# Shaping a minibinder against chorismate-pyruvate lyase

The target was a chorismate-pyruvate lyase from Burkholderiales, and the starting design was a helical minibinder of 76 residues.

Target sequence: MQRTRQGTSPLLFDERLALPAPAATRAHAREVVLRCDGTPVVYARSVVRAVQVRGAWRSLVGLGTRPLAQLLFQQRHVERVSLGYARLPRCGPLRRHLERAWREATGDPPPAGPWWARRARYTRQRAPLLLMEVFSPLVLSRRSRLAMGTGGGRAGRQQPLRR

Starting design: MDWFEAQKRSRSPEEYERFNEFFDEAAEVLLSTPADRLKAVRDYYLEKAEEKGFSPDLIELFERLLDEFIRDLLEA

The predicted pose of the binder on its target:
């Protein structure tokens, strides 16, 4: 069963640095655990200034459990800037949000192993949104079956790829 | 969180953006790379990062992130 958690939230410390706003600014956060073929694989957290859920980012509220990236791909006039990749530490605020969201969505703690996070800022109508995507170790392991050339493909060449 | 390392090592906001986009490209390729080719792809992307003229501090970070990512791919 998938669950979405949304509402008014304070910005996390590193989110304040990446989403320019006064220190007391209220934010709206959306957290979801995304599944691939029924298996939970990604924790996603997106944040905007709270006023923007009635403005540039009003679509965020009605998104349900869909990945935000699917919505952004379909919209015009959205700019994306990658804000980095990092291995998720075993402690800290984002880890604690992952752990809570994962239990709520799956009934289990997050799998042990390495988790990698990527961060991006999207801008629509001059309003920023931060997206943090945290990939479970299962995302890393699934690549092996696809990347090992199922059925003896072309001369060992791999095509991940950039579509 | 290590997000700040790349920003601190960048000489400009434009270099920071280019670095992140290039690592994004490398990470996606690595996810589709068979295990016996990961080192070759790693060496290729590190060489390309040097050719793109990123600062030495960013090259050090790029290499560290690639190696951590590849280790985790092999262990997953």
């Amino acid at each position: 069963m998938q669950r979405t958690r949304q509402g008014t939230s304070p910005l996390l410390f590193d989110e304040r640095l990446a989403l320019p706003a006064p220190a007391a600014t209220r934010a709206h956060a959306r957290e979801v655990v995304l599944r691939c073929d029924g298996t939970p694989v990604v924790y996603a957290r997106s944040v905007v200034r709270a006023v923007q859920v009635r403005g540039a980012w009003r679509s965020l509220v009605g998104l349900g459990t869909r990945p935000l990236a699917q919505l952004l791909f379909q919209q015009r006039h959205v700019e994306r800037v990658s804000l980095g990749y990092a291995r998720l530490p075993r402690c800290g605020p984002l880890r604690r949000h992952l752990e809570r969201a994962w239990r709520e969505a799956t009934g289990d703690p997050p799998p042990a192993g390495p988790w990698w996070a990527r961060r991006a800022r999207y801008t629509r109508q001059r309003a920023p949104l931060l997206l943090m995507e945290v990939f479970s170790p299962l995302v890393l392991s699934r690549r092996s079956r696809l990347a090992m050339g199922t059925g003896g493909g072309r001369a060992g060449r791999q095509q991940p790829l950039r579509r | 969180m290590d997000w700040f390392e790349a920003q601190k090592r960048s000489r400009s906001p434009e270099e920071y953006e280019r670095f992140n986009e290039f690592f994004d490209e490398a990470a996606e390729v690595l996810l589709s790379t068979p295990a016996d080719r990961l080192k070759a792809v790693r060496d290729y992307y590190l060489e390309k990062a040097e050719e793109k003229g990123f600062s030495p501090d960013l090259i050090e970070l790029f290499e560290r992130l690639l190696d951590e990512f590849i280790r985790d791919l092999l262990e997953a």

Every structure and outcome here was computed, and none has been checked by experiment.

The binder lay across the target's strands. From its first helix, W3 packed against target residues including A86, R118 and R119, while F4 touched the target's D14 and L17. Its second helix followed the target strand running from R80 to Y85, and its fourth covered the target's W116 and L140. Each variant was built on the best design so far, called the current lead, and compared with it.

## The strand edge and the binder's C-terminal end

The first variant changed N to L at position 20 and A to I at position 76. N20 had hydrogen-bonded to the backbone of the target's S82 and packed on S82 and L83, while A76 had rested on the target's L140 and S141. Given these substitutions, the binder was predicted to bind worse. It adopted a different pose, with L20 against the target's R87 and P89 and I76 just grazing R96. Leucine has no side-chain group for hydrogen bonding, which may have loosened the register, though either substitution could have been responsible.

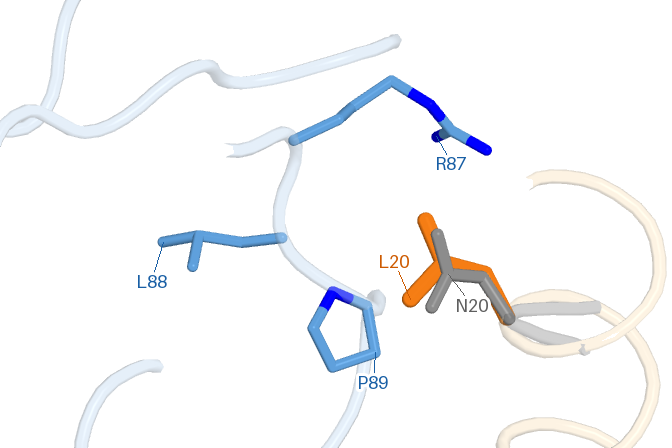
N to L at position 20 near target R87, L88 and P89, with the old binder laid onto the new pose, the old side chain gray, the new one orange and target residues blue. Dashes in these pictures mark polar contacts in a single prediction; only those that persist from model to model count as bonds in the text.

Next came E to W at position 28 and L to W at position 73. E28 had formed a salt bridge with the target's R118, and L73 had packed on its L140. In the model, the pair seemed highly unfavorable to binding. No reliable pose emerged. Lost charge pairing and crowding by the large indole rings are both plausible causes.

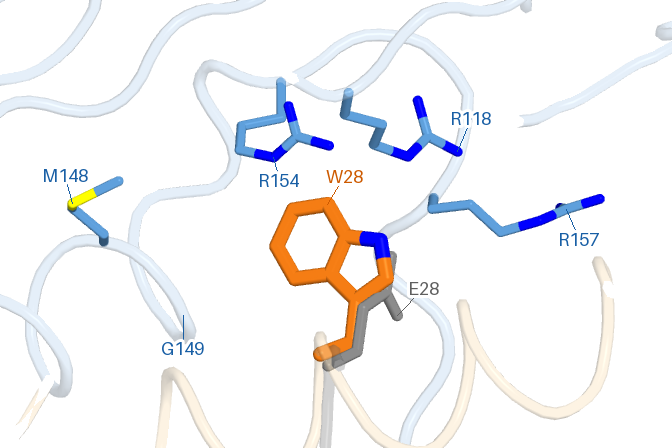
E to W at position 28, with target R118, M148, R154 and R157.

Another variant changed L to Y at position 74, where the leucine had made no consistent target contact. The predicted effect on binding was detrimental, and the complex could not be modelled with confidence. The contacts offer no explanation, although tyrosine might have disturbed the binder's own packing.

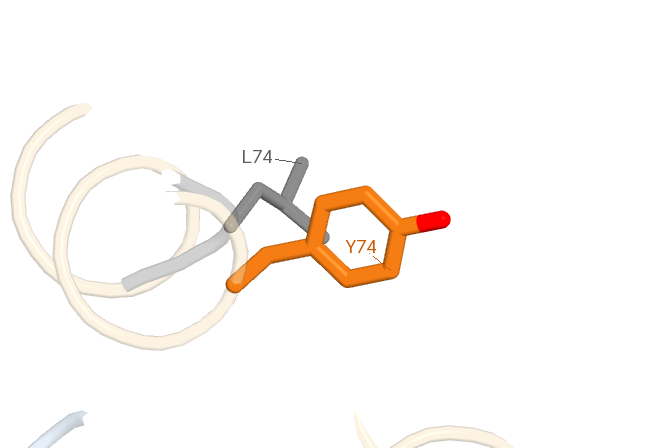
L to Y at position 74, with no target residue near enough to be drawn.

## The aromatic patch at the target's Y85 and W116

The substitution L to A at position 65 shortened a side chain that had packed on the target's W116. Set against the current lead, this variant was a weaker binder in the prediction. A65 hardly reached W116. The binder's L31 gained contact with the target's L140, but M1 left the target's L88 and P89, and W3 lost its hydrogen bond to D14. A methyl group probably covered too little of the tryptophan ring to keep the binder seated as before.

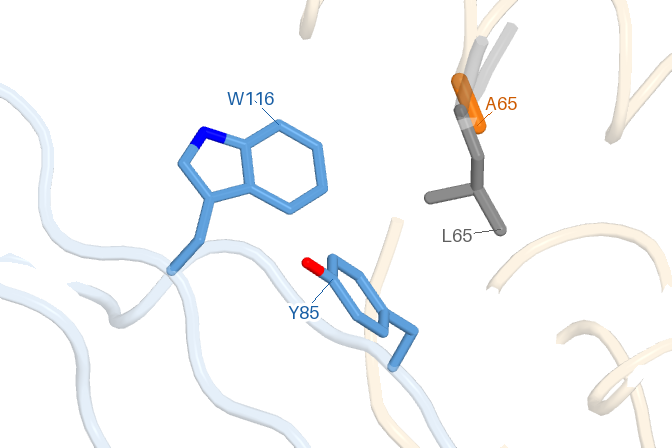
L to A at position 65, with target Y85 and W116.

The following variant changed A to F at position 27, where the alanine had touched the target's Y85. Its computed affinity increased, and it became the current lead. F27 kept the Y85 contact and also reached the target's W116. The phenyl ring probably filled space between these aromatic residues, burying nonpolar surface that alanine had left open.

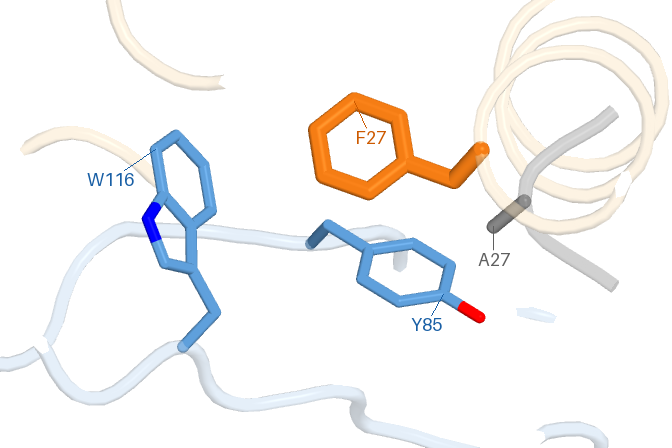
A to F at position 27, with target Y85 and W116.

## The target's arginines and the binder's middle loop

In the lead carrying F27, D24 formed a salt bridge with the target's R80, hydrogen-bonded to S82 and packed on Y85. Given D to E at position 24, the binder was expected to bind worse. E24 paired with the target's R80 and R118 and packed on L83, but the pose shifted. The binder's E17 lost the target's V81, and N20 lost its hold on S82. In this setting, the added charge pairing apparently did not repay the losses along the strand.

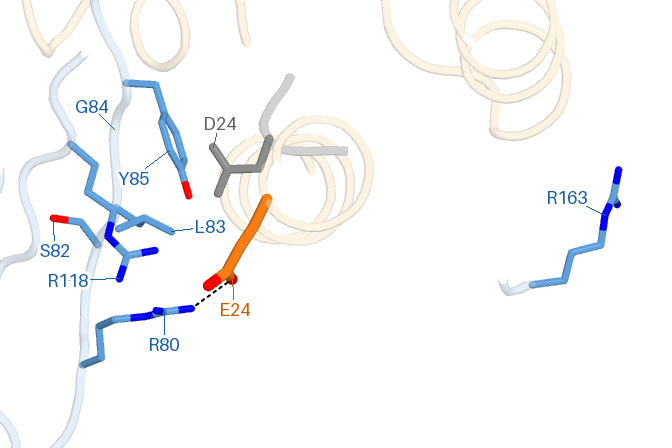
D to E at position 24, with target R80, S82, L83, Y85 and R118.

The substitution P to L at position 34 replaced a loop residue that had only brushed the target's R143. It appeared highly unfavorable to predicted binding. No dependable pose was found. So faint a contact hardly explains the drop; perhaps a hydrophobic side chain suited this loop poorly.

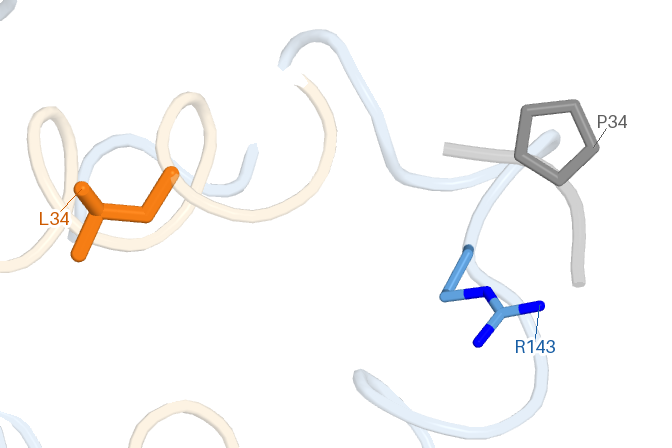
P to L at position 34 near target R143, with the variant laid onto the earlier design's pose.

The next variant combined D to G at position 2 with D to E at position 24. D2 had lightly touched the target's A86, and D24 had engaged R80, S82 and Y85. The modelled effect on binding was favorable, and both substitutions entered the current lead. G2 still grazed A86, while E24 paired with R80 and packed on Y85. Since E24 alone had fared worse, the glycine apparently made the difference, perhaps by letting the binder's N-terminus settle more freely. It was never tested alone, so the gain may have needed both.

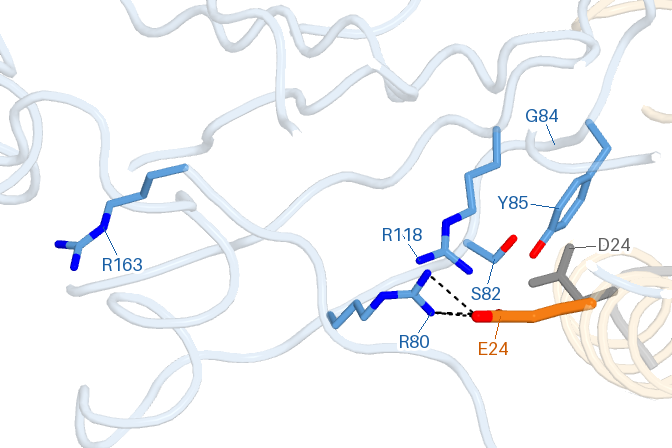
D to E at position 24, with target R80, S82, Y85 and R118.

Then came E to D at position 28 with L to M at position 65. E28 had paired with the target's R118, and L65 had packed on its W116. Against the current lead, the variant was predicted to be a weaker binder. D28 lost the salt bridge and touched the target's P160, while M65 moved to Y85. Aspartate is one methylene shorter than glutamate and may have fallen short of the arginine, though the methionine could also have contributed.

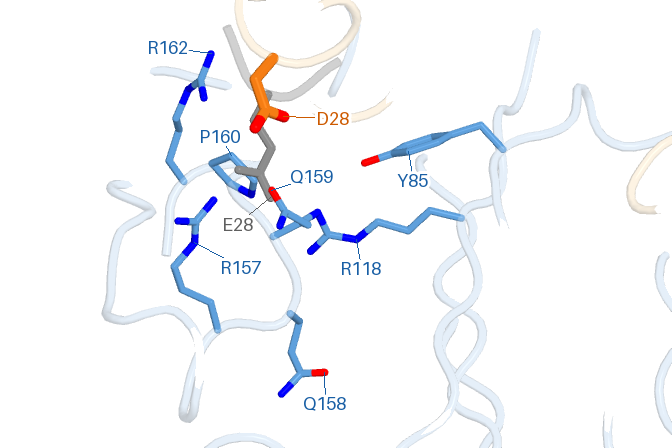
E to D at position 28, with target Y85, R118 and P160.

Another variant changed L to A at position 38 and L to V at position 73. L38 had barely reached the target's R143, whereas L73 had packed on L140 and R143 and made a backbone hydrogen bond to R143. Computed affinity fell sharply, and no trustworthy pose remained. Both substitutions removed hydrophobic bulk, and valine is less suited to helices than leucine, so either the interface or the binder's fold may have suffered.

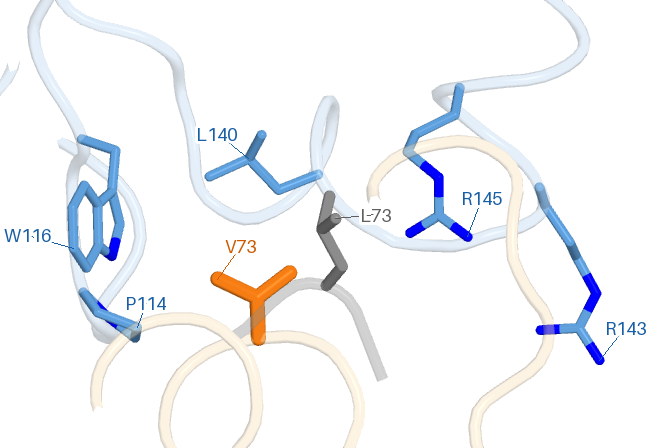
L to V at position 73, with target W116, L140 and R143.

The substitutions P to E at position 13 and T to S at position 33 were made together. P13 had no lasting target contact, and T33 had a backbone hydrogen bond to the target's R143. With this pair, the binder was predicted to bind worse. E13 stayed clear of the target and S33 kept the hydrogen bond, leaving the decline unexplained by contacts.

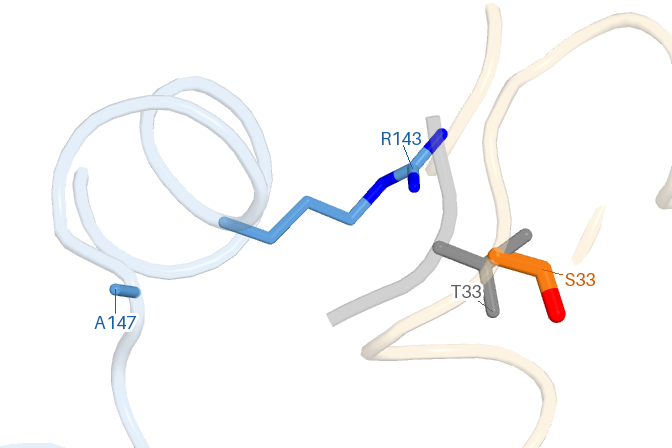
T to S at position 33, with target R143 and A147.

E to D at position 28 was then tested alone, shortening the side chain that paired with the target's R118. In the current lead, it seemed strongly unfavorable to modelled binding. D28 held no steady target contact. This suggested that the salt bridge mattered and that glutamate's reach maintained it more reliably.

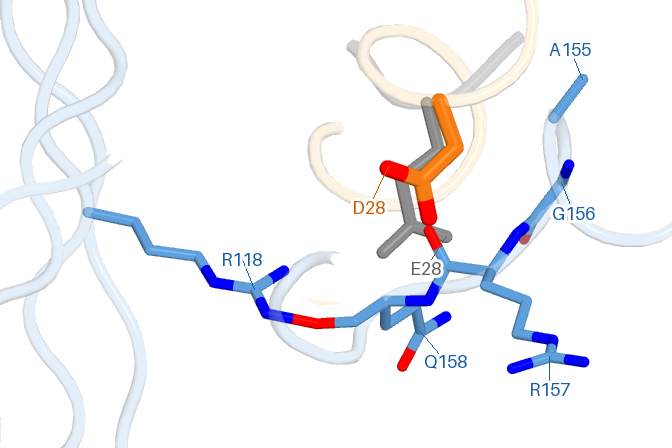
E to D at position 28, with target R118, A155 and R157.

The next variant changed F to L at position 22 and P to E at position 34. F22 had made no consistent target contact, while P34 now packed on the target's A147. The predicted effect was favorable, and the pair was carried into the current lead. Neither new residue touched the target steadily, so the contacts did not explain the gain. A better-settled fold or distant attraction between E34 and the target's arginines is conceivable, but neither substitution can be credited alone. Proline itself was evidently dispensable at position 34.

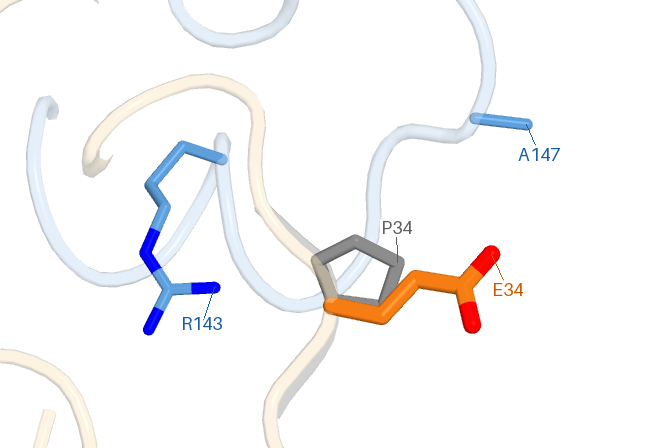
P to E at position 34, with target R143 and A147.

## The binder's helices along the target's sheet

One variant joined N to P at position 20 with E to D at position 28. N20 had hydrogen-bonded to the backbone of the target's S82 and packed on S82 and G84, and E28 had paired with R118. Set against the current lead, this was a far weaker binder in the model. The pose shifted, with P20 on the target's L83 and D28 scarcely touching R118. The binder's E24 gained contact with L83, but Y16 lost its hydrogen bond there, and F4 left the target's D14 and L17. Proline cannot replace asparagine's hydrogen bond and tends to distort helices, which may have compounded the lost salt bridge.

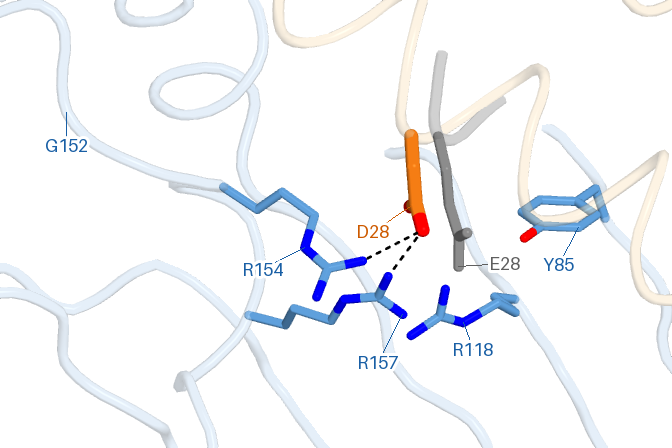
E to D at position 28, with target Y85, R118 and R154.

E to D at position 28 and L to M at position 65 were then revisited in the lead carrying L22 and E34. The old residues again contacted the target's R118 and W116, respectively. Predicted affinity was roughly maintained, and the lead stayed unchanged. M65 again packed on the target's Y85, but this time D28 kept the salt bridge. Aspartate could thus reach R118 in some settings, which may explain why the same pair was now tolerated.

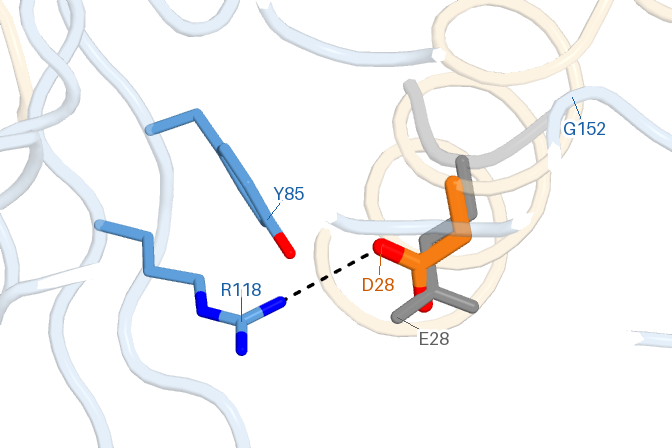
E to D at position 28, with target Y85, R118 and G152.

A further variant changed N to E at position 20 and F to L at position 69. N20 had held the target's S82 backbone, and F69 had spanned its W116 and L140. Given both substitutions, the binder was expected to bind much worse. E20 packed on the target's L83 and G84 without the hydrogen bond, and L69 retained only W116. Despite some new packing by the binder's W3, F4 and E24, its E17 left the target's V81, E24 lost a hydrogen bond to Y85, and E28 parted from R118. Glutamate lacks asparagine's hydrogen-bond donor and leucine covers less surface than phenylalanine, so both may have played a part.

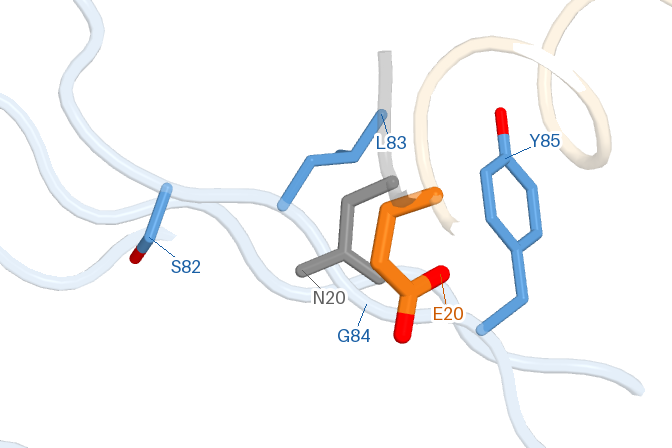
N to E at position 20, with target S82, L83, G84 and Y85.

The substitutions F to I at position 4 and F to A at position 69 removed rings from opposite ends of the binder. F4 had packed on the target's D14 and L17, and F69 on its W116 and L140. The combination appeared unfavorable to computed binding. I4 touched the target's F13 and L17, while A69 kept only W116. The binder's W3 and E24 gained hydrogen bonds along the strand, but M1 lost the target's L88, W3 lost R118, and Y16 lost its bond to L83. Reduced aromatic packing probably outweighed the gains, though the share of each substitution was unclear.

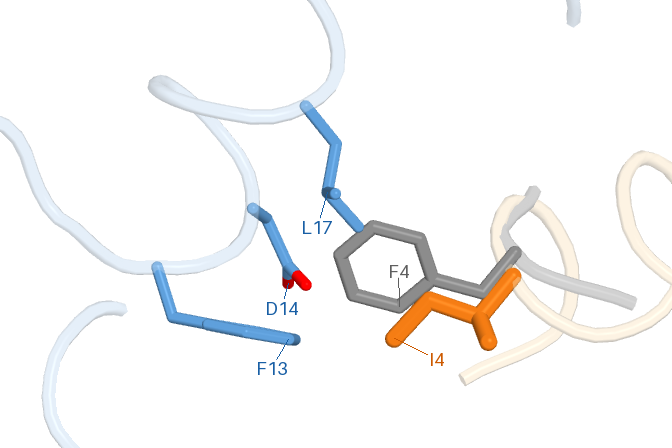
F to I at position 4, with target F13, D14 and L17.

The substitution R to E at position 37 reversed the charge of a residue with no steady target contact. Its predicted effect on binding was neutral, and it was not kept. E37 also stayed off the target, while the binder's F4 gained contact with the target's R119. Extra negative charge at this position apparently offered little.

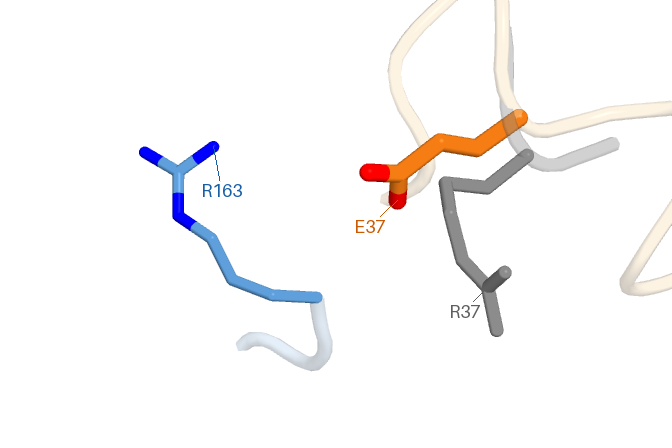
R to E at position 37, with target R163.

## What the target wants from a binder

The best design overall carried G2, L22, E24, F27 and E34. It was predicted to bind far better than the starting design, with a confidently modelled interface.

Final design: MGWFEAQKRSRSPEEYERFNELFEEAFEVLLSTEADRLKAVRDYYLEKAEEKGFSPDLIELFERLLDEFIRDLLEA

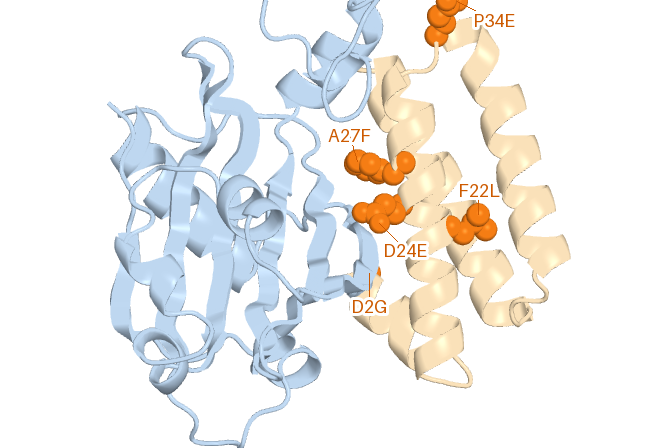
The whole final complex, with the target pale blue, the binder pale orange and side chains that differ from the start shown as orange spheres.

The predictions favored substantial nonpolar side chains over the target's Y85, W116 and L140. Phenylalanine at binder position 27, which ultimately touched the target's Y85, W116 and F135, was the only substitution to improve the design on its own. The binder's L65, F69 and L73 completed this cover, while M1, W3 and F4 held the other end of the site.

Along the strand, the models favored asparagine at binder position 20, hydrogen-bonded to the target's S82 backbone. They also favored acids facing the target's R80 and R118: glutamate was more dependable than aspartate at position 28, while glutamate at position 24 helped only in company with glycine at position 2.

The predictions argued against trimming the nonpolar cover and against leucine at position 34 or tyrosine at position 74. Variants that replaced N20 or L73 also fared poorly, though each carried a second substitution. Throughout, new contacts seldom paid off when the binder lost its established hold on the strand to make them.